# Mutations at the interface of a minibinder and a DUF433 protein

The target was a DUF433 domain-containing protein from Candidatus Berkelbacteria.

Target sequence: MVAIVQTKDILGGKPRINGTRLSIDVISGYIACGYGVKEIQRDYPHLSKDEISAALKYLEDNAVRGRKTLESENK

Starting binder sequence: SDSDAENEANFNILKKDYSPDLLVKIIQKMFADMIAQAKAAGGGDYPDVPADVEAVIIRGLERAIEVFEKNLPDSTSAIDKLKALLEKFKQ

Predicted structure:
Amino acid sequence: MVAIVQTKDILGGKPRINGTRLSIDVISGYIACGYGVKEIQRDYPHLSKDEISAALKYLEDNAVRGRKTLESENK
Amino acid sequence: SDSDAENEANFNILKKDYSPDLLVKIIQKMFADMIAQAKAAGGGDYPDVPADVEAVIIRGLERAIEVFEKNLPDSTSAIDKLKALLEKFKQ
């Protein structure tokens, strides 16, 4: 199963952890606060370390695209 | 410890590519998603922000201010925005 998915009718198609409504936007916000896996698991105790690590990898691979999206939203 | 090093590496992913003001926007977007998800799960019965979600947001803002002041001390506009957000949720 793919760890990170995009489904048109879920969260407006935002990337999310498969089987959840937890978006990569939320994960990136935790990282921007200086948090990591422990803090994410504290607030989302149903997530495994592997699921969170897959979300972090997705964020790393897509950082430039995410930046461009955020910059366009200030227009 | 290992957790601190991992957190620093993850923060550096964003810091490399994102300005301090854009990091604030990421944090704001996270809170908006959390609030929207909580309202959807509760069927819209609560007026504004559920108390447990509000607690998460306050902790996150306090941590973000600490991290920005330590690691991005010249980002005064971004720090001021985070402090203003914190005050809104604490009122």
């Amino acid at each position: 199963m793919v760890a990170i998915v995009q489904t048109k009718d879920i969260l407006g198609g935002k990337p999310r952890i498969n089987g959840t409504r937890l978006s990569i936007d939320v994960i990136s916000g935790y990282i921007a606060c200086g948090y990591g896996v422990k803090e994410i698991q504290r607030d989302y105790p149903h997530l495994s370390k592997d699921e969170i690590s897959a979300a972090l990898k997705y964020l790393e691979d897509n950082a430039v695209r995410g930046r461009k999206t955020l910059e366009s939203e200030n227009k | 410890s290992d957790s601190d090093a991992e957190n620093e590496a993850n923060f550096n992913i964003l810091k490399k590519d994102y300005s301090p003001d854009l990091l604030v926007k990421i944090i704001q977007k996270m809170f908006a998603d959390m609030i929207a998800q909580a309202k959807a799960a509760g069927g819209g019965d609560y007026p504004d922000v559920p108390a447990d979600v509000e607690a998460v947001i306050i902790r996150g803002l306090e941590r973000a201010i600490e991290v920005f002041e330590k690691n991005l001390p010249d980002s005064t506009s971004a720090i001021d925005k985070l402090k203003a957000l914190l005050e809104k949720f604490k009122q």

Nothing was measured: all structures and binding effects reported here came from a structure prediction model.

## Binder helices 1 and 3

Step 1 introduced N7Y and R59L. Binder Asn7 lay against target Tyr35 and hydrogen-bonded to the Gly36 backbone. Binder Arg59 made a backbone hydrogen bond to target Tyr35 and a salt bridge with Asp43, close to the like-charged Arg42. The variant's predicted engagement with the target faded sharply, and the starting design remained the parent sequence. The model could not place the variant reliably. Losing polar anchors may have contributed, but neither mutation could be blamed individually.

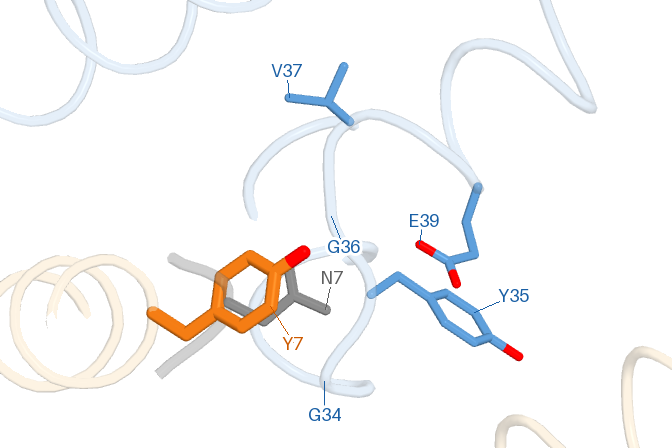
N7Y is shown near target Tyr35, Gly36 and Glu39, with the old side chain in gray, the new one in orange and target residues in blue. Here and below, any dashes link polar atoms that lie close in one sampled model; a bond that most other predictions lack is treated as absent in the text.

Step 2 combined E6D and A64L. Binder Glu6 only grazed target Val37, while binder Ala64 rested against target Cys33. Binding was predicted to be severely impaired, and both mutations were discarded. Again no dependable arrangement emerged. One possibility was that leucine needed more room than the surface at target Cys33 offered.

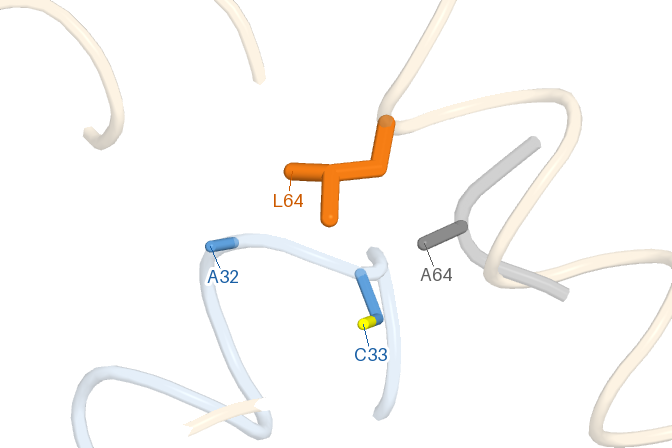
A64L is shown beside target Ala32 and Cys33.

## Binder helix 2 and its surroundings

Step 3 made K29R and M30S. Binder Lys29 touched target Leu70 and formed salt bridges with Asp25 and Glu73, but sat near the positive Lys14. Binder Met30 lay across target Val26, Gly29 and Tyr30. The pair produced tighter predicted binding, and this variant became the parent sequence.

Arg29 kept target Leu70 and Glu73, gave up Asp25 and no longer approached Lys14. Ser30 touched target Val26 and hydrogen-bonded to its backbone. Binder Asp33 and Met34 also reached that valine, although binder Lys25 lost a hydrogen bond to the target Leu70 backbone. The small serine may have let the helix settle closer, and charge repulsion may have eased, but these effects were not separated.

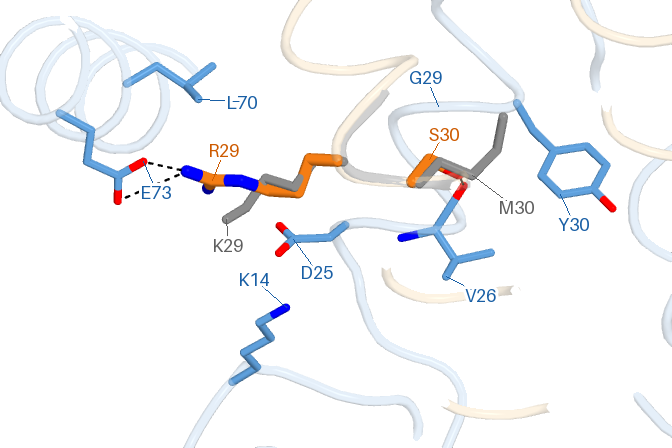
K29R and M30S are shown with target Lys14, Asp25, Val26, Tyr30, Leu70 and Glu73.

Step 4 paired L22E with A64V. Binder Leu22 contacted target Leu70 and Glu71, and binder Ala64 met target Cys33. The mutations were expected to leave the binder far less able to bind and were not kept. Glu22 scarcely reached target Leu70. Val64 still met target Cys33, but binder Ile27 no longer did, and binder Tyr18 and Lys25 also lost contacts. A carboxylate probably suited this leucine and acidic neighbor poorly, and valine may have crowded the cysteine.

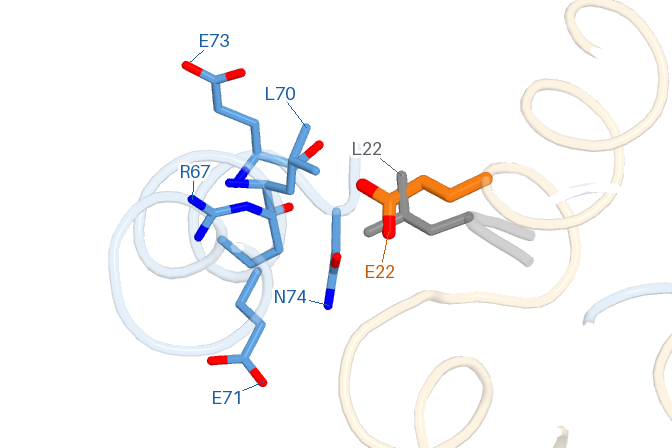
L22E is shown with target Arg67, Leu70, Glu71 and Glu73.

Step 5 tested I13V and S30V. Binder Ile13 leaned on target Glu60, and binder Ser30 hydrogen-bonded to the target Val26 backbone. The mutant was predicted to bind much less avidly than the parent sequence, which was retained. Its position on the target was too uncertain to assign contacts. Valine lacks serine's hydroxyl and branches close to the backbone, a plausible handicap in a snug site, though shortening Ile13 could also have mattered.

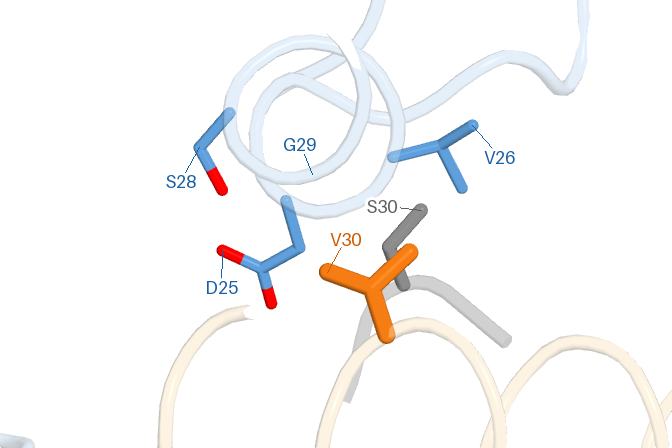
S30V is shown with target Asp25, Val26, Ser28 and Gly29.

Step 6 introduced S30R and V56W. Binder Ser30 sat at target Val26, while binder Val56 made only glancing contact with target Tyr30 and Asp43. Modelled engagement weakened, so the parent sequence stayed. Arg30 stretched across target Gly29, Tyr30, Cys33 and Tyr35, and Trp56 hydrogen-bonded to target Asp43. However, binder Asp33 and Met34 lost target Val26, and Asp33 also lost a hydrogen bond to target Ser23. The larger side chains may have propped helix 2 away from that patch.

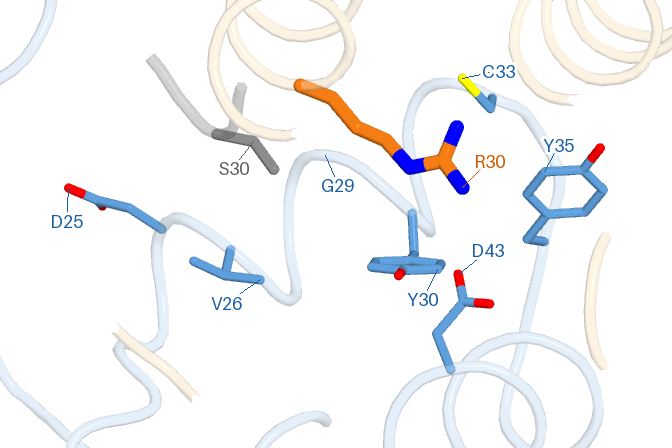
S30R is shown with target Val26, Gly29, Tyr30, Cys33 and Tyr35.

## Binder helix 1 and the adjoining loop

Step 7 combined E6A and L14V. Binder Glu6 brushed target Val37, whereas binder Leu14 nestled among target Ile31, Ala32 and Leu59. Binding was computed to be impaired, and the variant was dropped. Ala6 made no persistent contact, Val14 reached only target Ile31, and binder Tyr18 and Asp33 lost target Ala63 and Val26, respectively. Since Glu6 had touched so little, the likelier cause was that valine was too short to fill the hydrophobic patch.

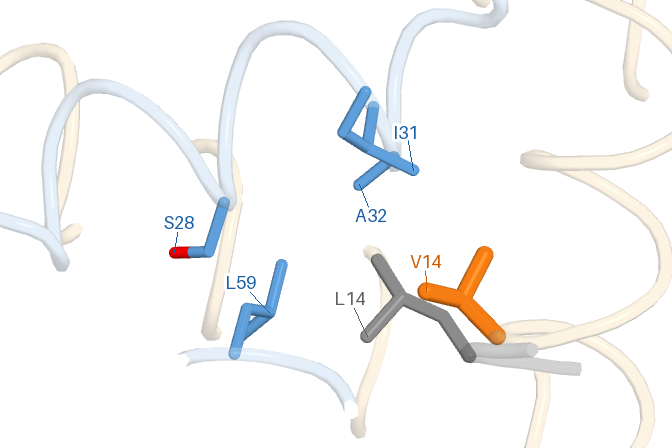
L14V is shown with target Ile31, Ala32 and Leu59.

Step 8 made N7Q and R63Q. Binder Asn7 and Arg63 both lay against target Tyr35 and hydrogen-bonded to the target backbone, at Gly36 and Gly34, respectively. The mutations left predicted binding essentially unaltered and were not adopted. Gln7 merely skimmed target Gly34, and Gln63 kept Tyr35 without the hydrogen bond. In the binder loop between helices 2 and 3, Tyr46 gained contact with target Arg21 and Pro47 with target His46. Either these gains offset the losses, or the original hydrogen bonds contributed little.

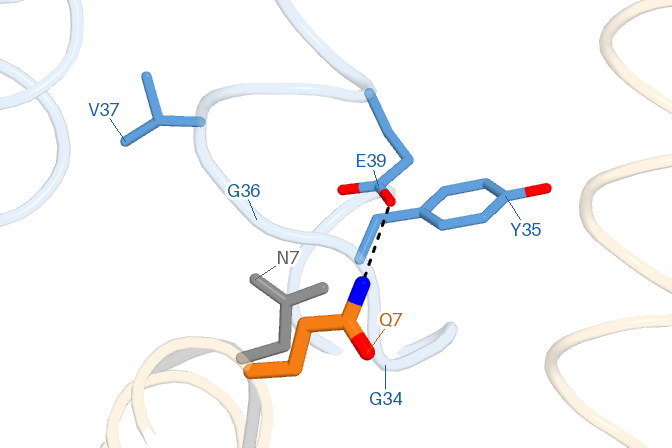
N7Q is shown with target Gly34, Tyr35 and Gly36.

Step 9 paired L14P with R29L. Binder Leu14 filled the patch at target Ile31, Ala32 and Leu59, and binder Arg29 touched target Leu70 and formed a salt bridge with Glu73. The variant was predicted to be much less able to bind and was set aside. The model found no trustworthy placement. Proline probably disturbed helix 1 as well as underfilling the patch, and leucine could not pair with an acidic residue.

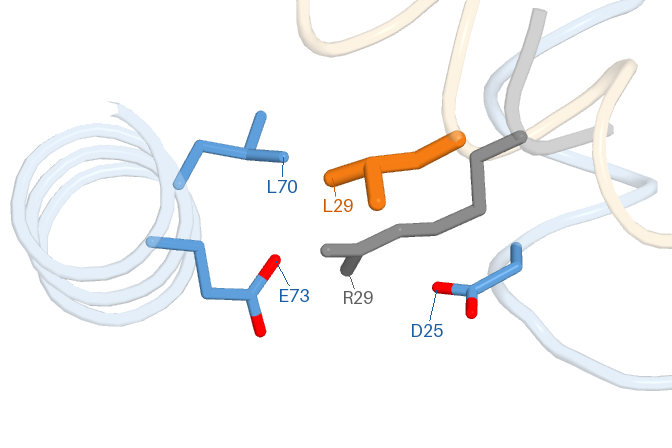
R29L is shown near target Asp25, Leu70 and Glu73, with the variant overlaid on the pose of the parent sequence.

Step 10 tested Y18V and S30H. Binder Tyr18 lay along target Ala63, Gly66, Arg67 and Leu70, hydrogen-bonding to the backbone at Ala63 and Arg67. Binder Ser30 bonded to the target Val26 backbone. The mutant was expected to bind far less avidly than the parent sequence and was not pursued. Val18 had no lasting contact, and His30 touched target Gly29 and Tyr30 instead of Val26. Binder Leu14, Leu22 and Lys25 also lost contacts. Valine apparently could not replace a broad ring lying along the target helix, although histidine may have shared the responsibility.

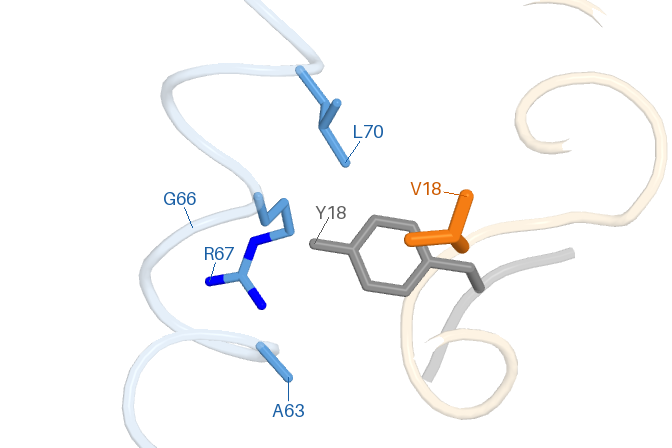
Y18V is shown with target Ala63, Gly66, Arg67 and Leu70.

Step 11 introduced N7F and A64I. Binder Asn7 contacted target Tyr35 and Gly36, and binder Ala64 contacted target Cys33. Predicted engagement declined, leaving the parent sequence in place. Phe7 found no stable partner. Ile64 touched target Cys33 while binder Ile27 lost it, as had happened with Val64, again suggesting crowding. New contacts from binder Asp48 to target Thr20 and Arg21, and from binder Pro50 to target Tyr44, evidently did not compensate.

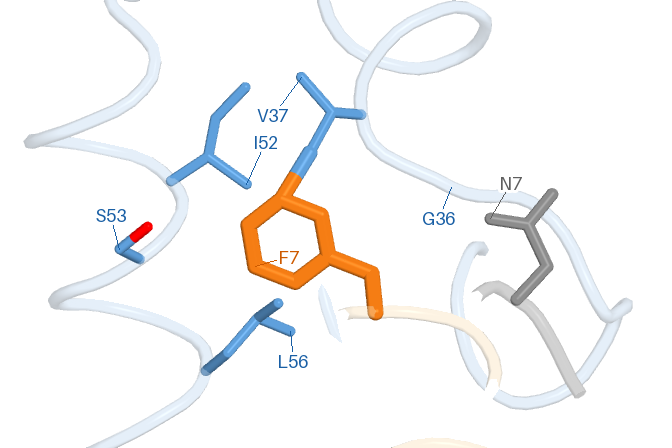
N7F is shown with target Gly36, Val37 and Leu56, with the earlier binder overlaid on the new pose.

## The surface around target Ala32 and Tyr35

Step 12 combined F11I and I26N. Binder Phe11 covered target Ala32, and binder Ile26 sat between target Ser28 and Leu70. Modelled binding was greatly impaired, and neither mutation was kept. Ile11 only grazed target Ile31. Asn26 retained the isoleucine's partners and added a hydrogen bond to target Ser28, but binder Asn7, Asp17 and Tyr18 lost interactions. The new bond probably could not repay the loss of hydrophobic bulk at the center of the interface.

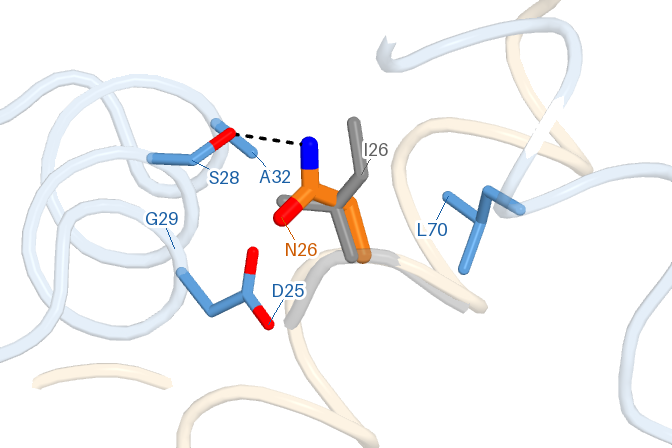
I26N is shown with target Ser28, Ala32 and Leu70.

Step 13 made I26L and F68Y. Binder Ile26 touched target Ser28 and Leu70, while binder Phe68 hardly reached target Ala32. The pair produced about the same predicted binding, so the parent sequence was unchanged. Leu26 kept those contacts and added target Ala32, whose backbone hydrogen-bonded to Tyr68. Meanwhile, binder Tyr18 lost target Gly66 and Leu70, and binder Lys25 lost its bond to target Asn74. Leucine seemed to preserve the nonpolar character of the site, with gains and losses roughly cancelling.

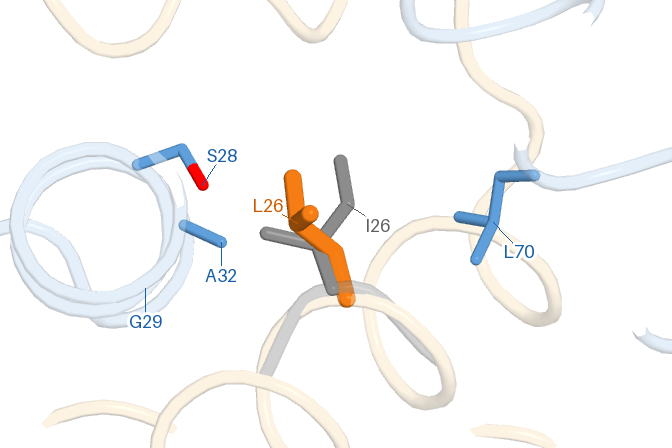
I26L is shown with target Ser28, Gly29, Ala32 and Leu70.

Step 14 paired L23Y with R63M. Binder Leu23 lightly touched target Ala32, and binder Arg63 lay against target Tyr35 while bonding to the Gly34 backbone. The mutations were computed to leave the binder less able to bind and were discarded. Tyr23 pressed against target Ala32, Met63 kept only Tyr35, and binder Asp48 engaged target Thr20, Arg21 and His46. Binder Asp17 lost its backbone hydrogen bond to target Arg67, and binder Tyr18 lost target Gly66. Because step 8 had tolerated losing the Arg63 hydrogen bond, crowding by the new ring was a reasonable suspect.

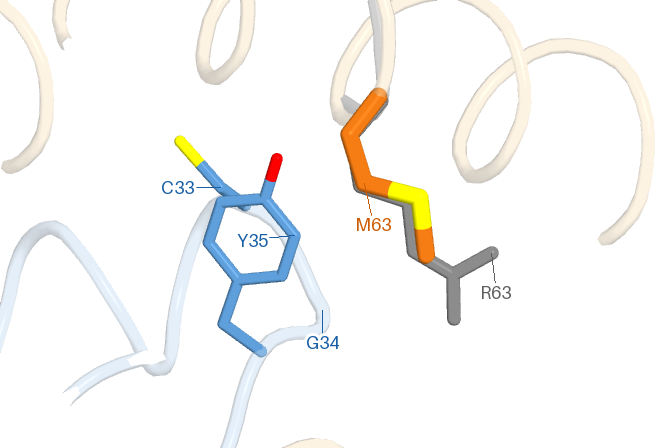
R63M is shown with target Cys33, Gly34 and Tyr35.

Step 15 tested D17Y and L23W. Binder Asp17 hydrogen-bonded through its backbone to target Arg67, and binder Leu23 sat at the edge of target Ala32. The mutant was predicted to bind much less avidly than the parent sequence and was not carried forward. Tyr17 kept the hydrogen bond and added target Ala63 and Val64, while Trp23 contacted target Ile31 and Ala32. However, binder Leu14 lost target Ala32, and binder Tyr18 lost target Gly66 and its bond to the Arg67 backbone. As in step 14, a ring at position 23 may have displaced better-fitting neighbors.

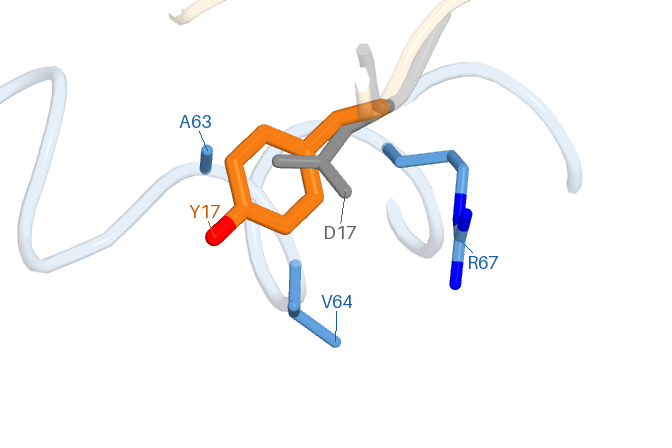
D17Y is shown with target Ala63, Val64 and Arg67.

Step 16 introduced P50I and R63K. Binder Pro50, in the loop, had no consistent target contact, and binder Arg63 engaged target Gly34 and Tyr35. Predicted engagement intensified, and the variant became the parent sequence.

Ile50 lay against target Asp43 and Tyr44, and Lys63 kept target Tyr35 without the Gly34 bond. Binder Asp48 settled against target Thr20 and Arg21 and bonded to the Arg21 backbone. Binder Lys25, Arg29 and Asp33 lost target Asn74, Glu73 and Val26, respectively. Isoleucine plausibly gave the loop a hydrophobic foothold, though its effect was not isolated from that of lysine. The Asp48 contacts alone were an unlikely explanation, since similar ones had appeared in steps 11 and 14.

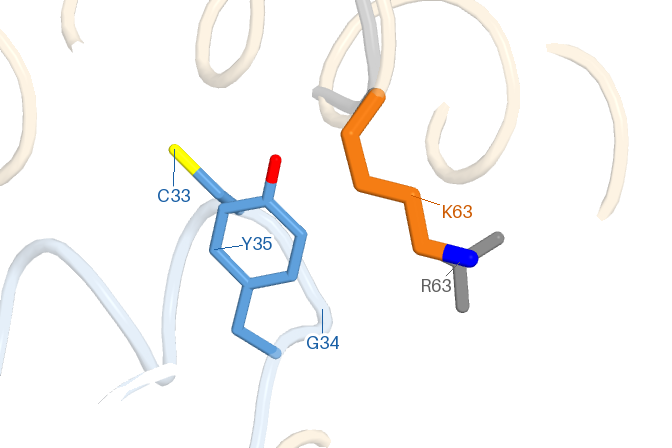
R63K is shown with target Cys33, Gly34 and Tyr35.

## The complex as a whole

The best design came from step 16 and carried K29R, M30S, P50I and R63K. It was predicted to bind far better than the starting design, with a confidently modelled interface.

Final binder sequence: SDSDAENEANFNILKKDYSPDLLVKIIQRSFADMIAQAKAAGGGDYPDVIADVEAVIIRGLEKAIEVFEKNLPDSTSAIDKLKALLEKFKQ

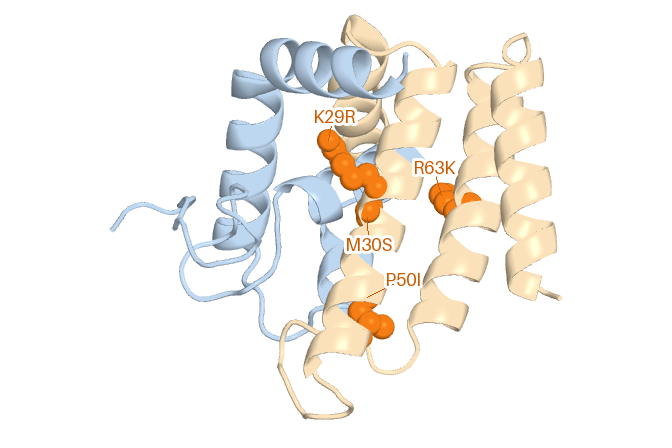
The final complex is shown with the target in pale blue, the binder in pale orange and side chains that differ from the start as orange spheres.

## What the predictions favored

Because mutations came in pairs, each preference was an inference. The predictions favored a hydrophobic center: binder Phe11, Leu14 and Ile27 around target Ile31, Ala32, Cys33 and Leu59, with isoleucine or leucine at binder position 26. Along target Ala63 to Leu70, they favored the ring and hydroxyl of binder Tyr18 and the nonpolar Leu22.

Small side chains were preferred at binder positions 30 and 64: serine to bond to the target Val26 backbone, and alanine against target Cys33. Binder position 29 suited a positive residue near target Asp25 and Glu73, and Arg29 paired with Asp25 in the final model. Near target Tyr35, polar side chains fared best at binder positions 7 and 63, while a hydrophobic residue at binder position 50 extended the interface to target Tyr44.

The predictions disfavored aromatic rings at binder positions 7 and 23, larger residues at 30 and 64, shorter ones or proline at 14, loss of the rings at 11 and 18, and charged or polar replacements at 22 and 26. Added contacts offered little where they came at the expense of the existing close fit.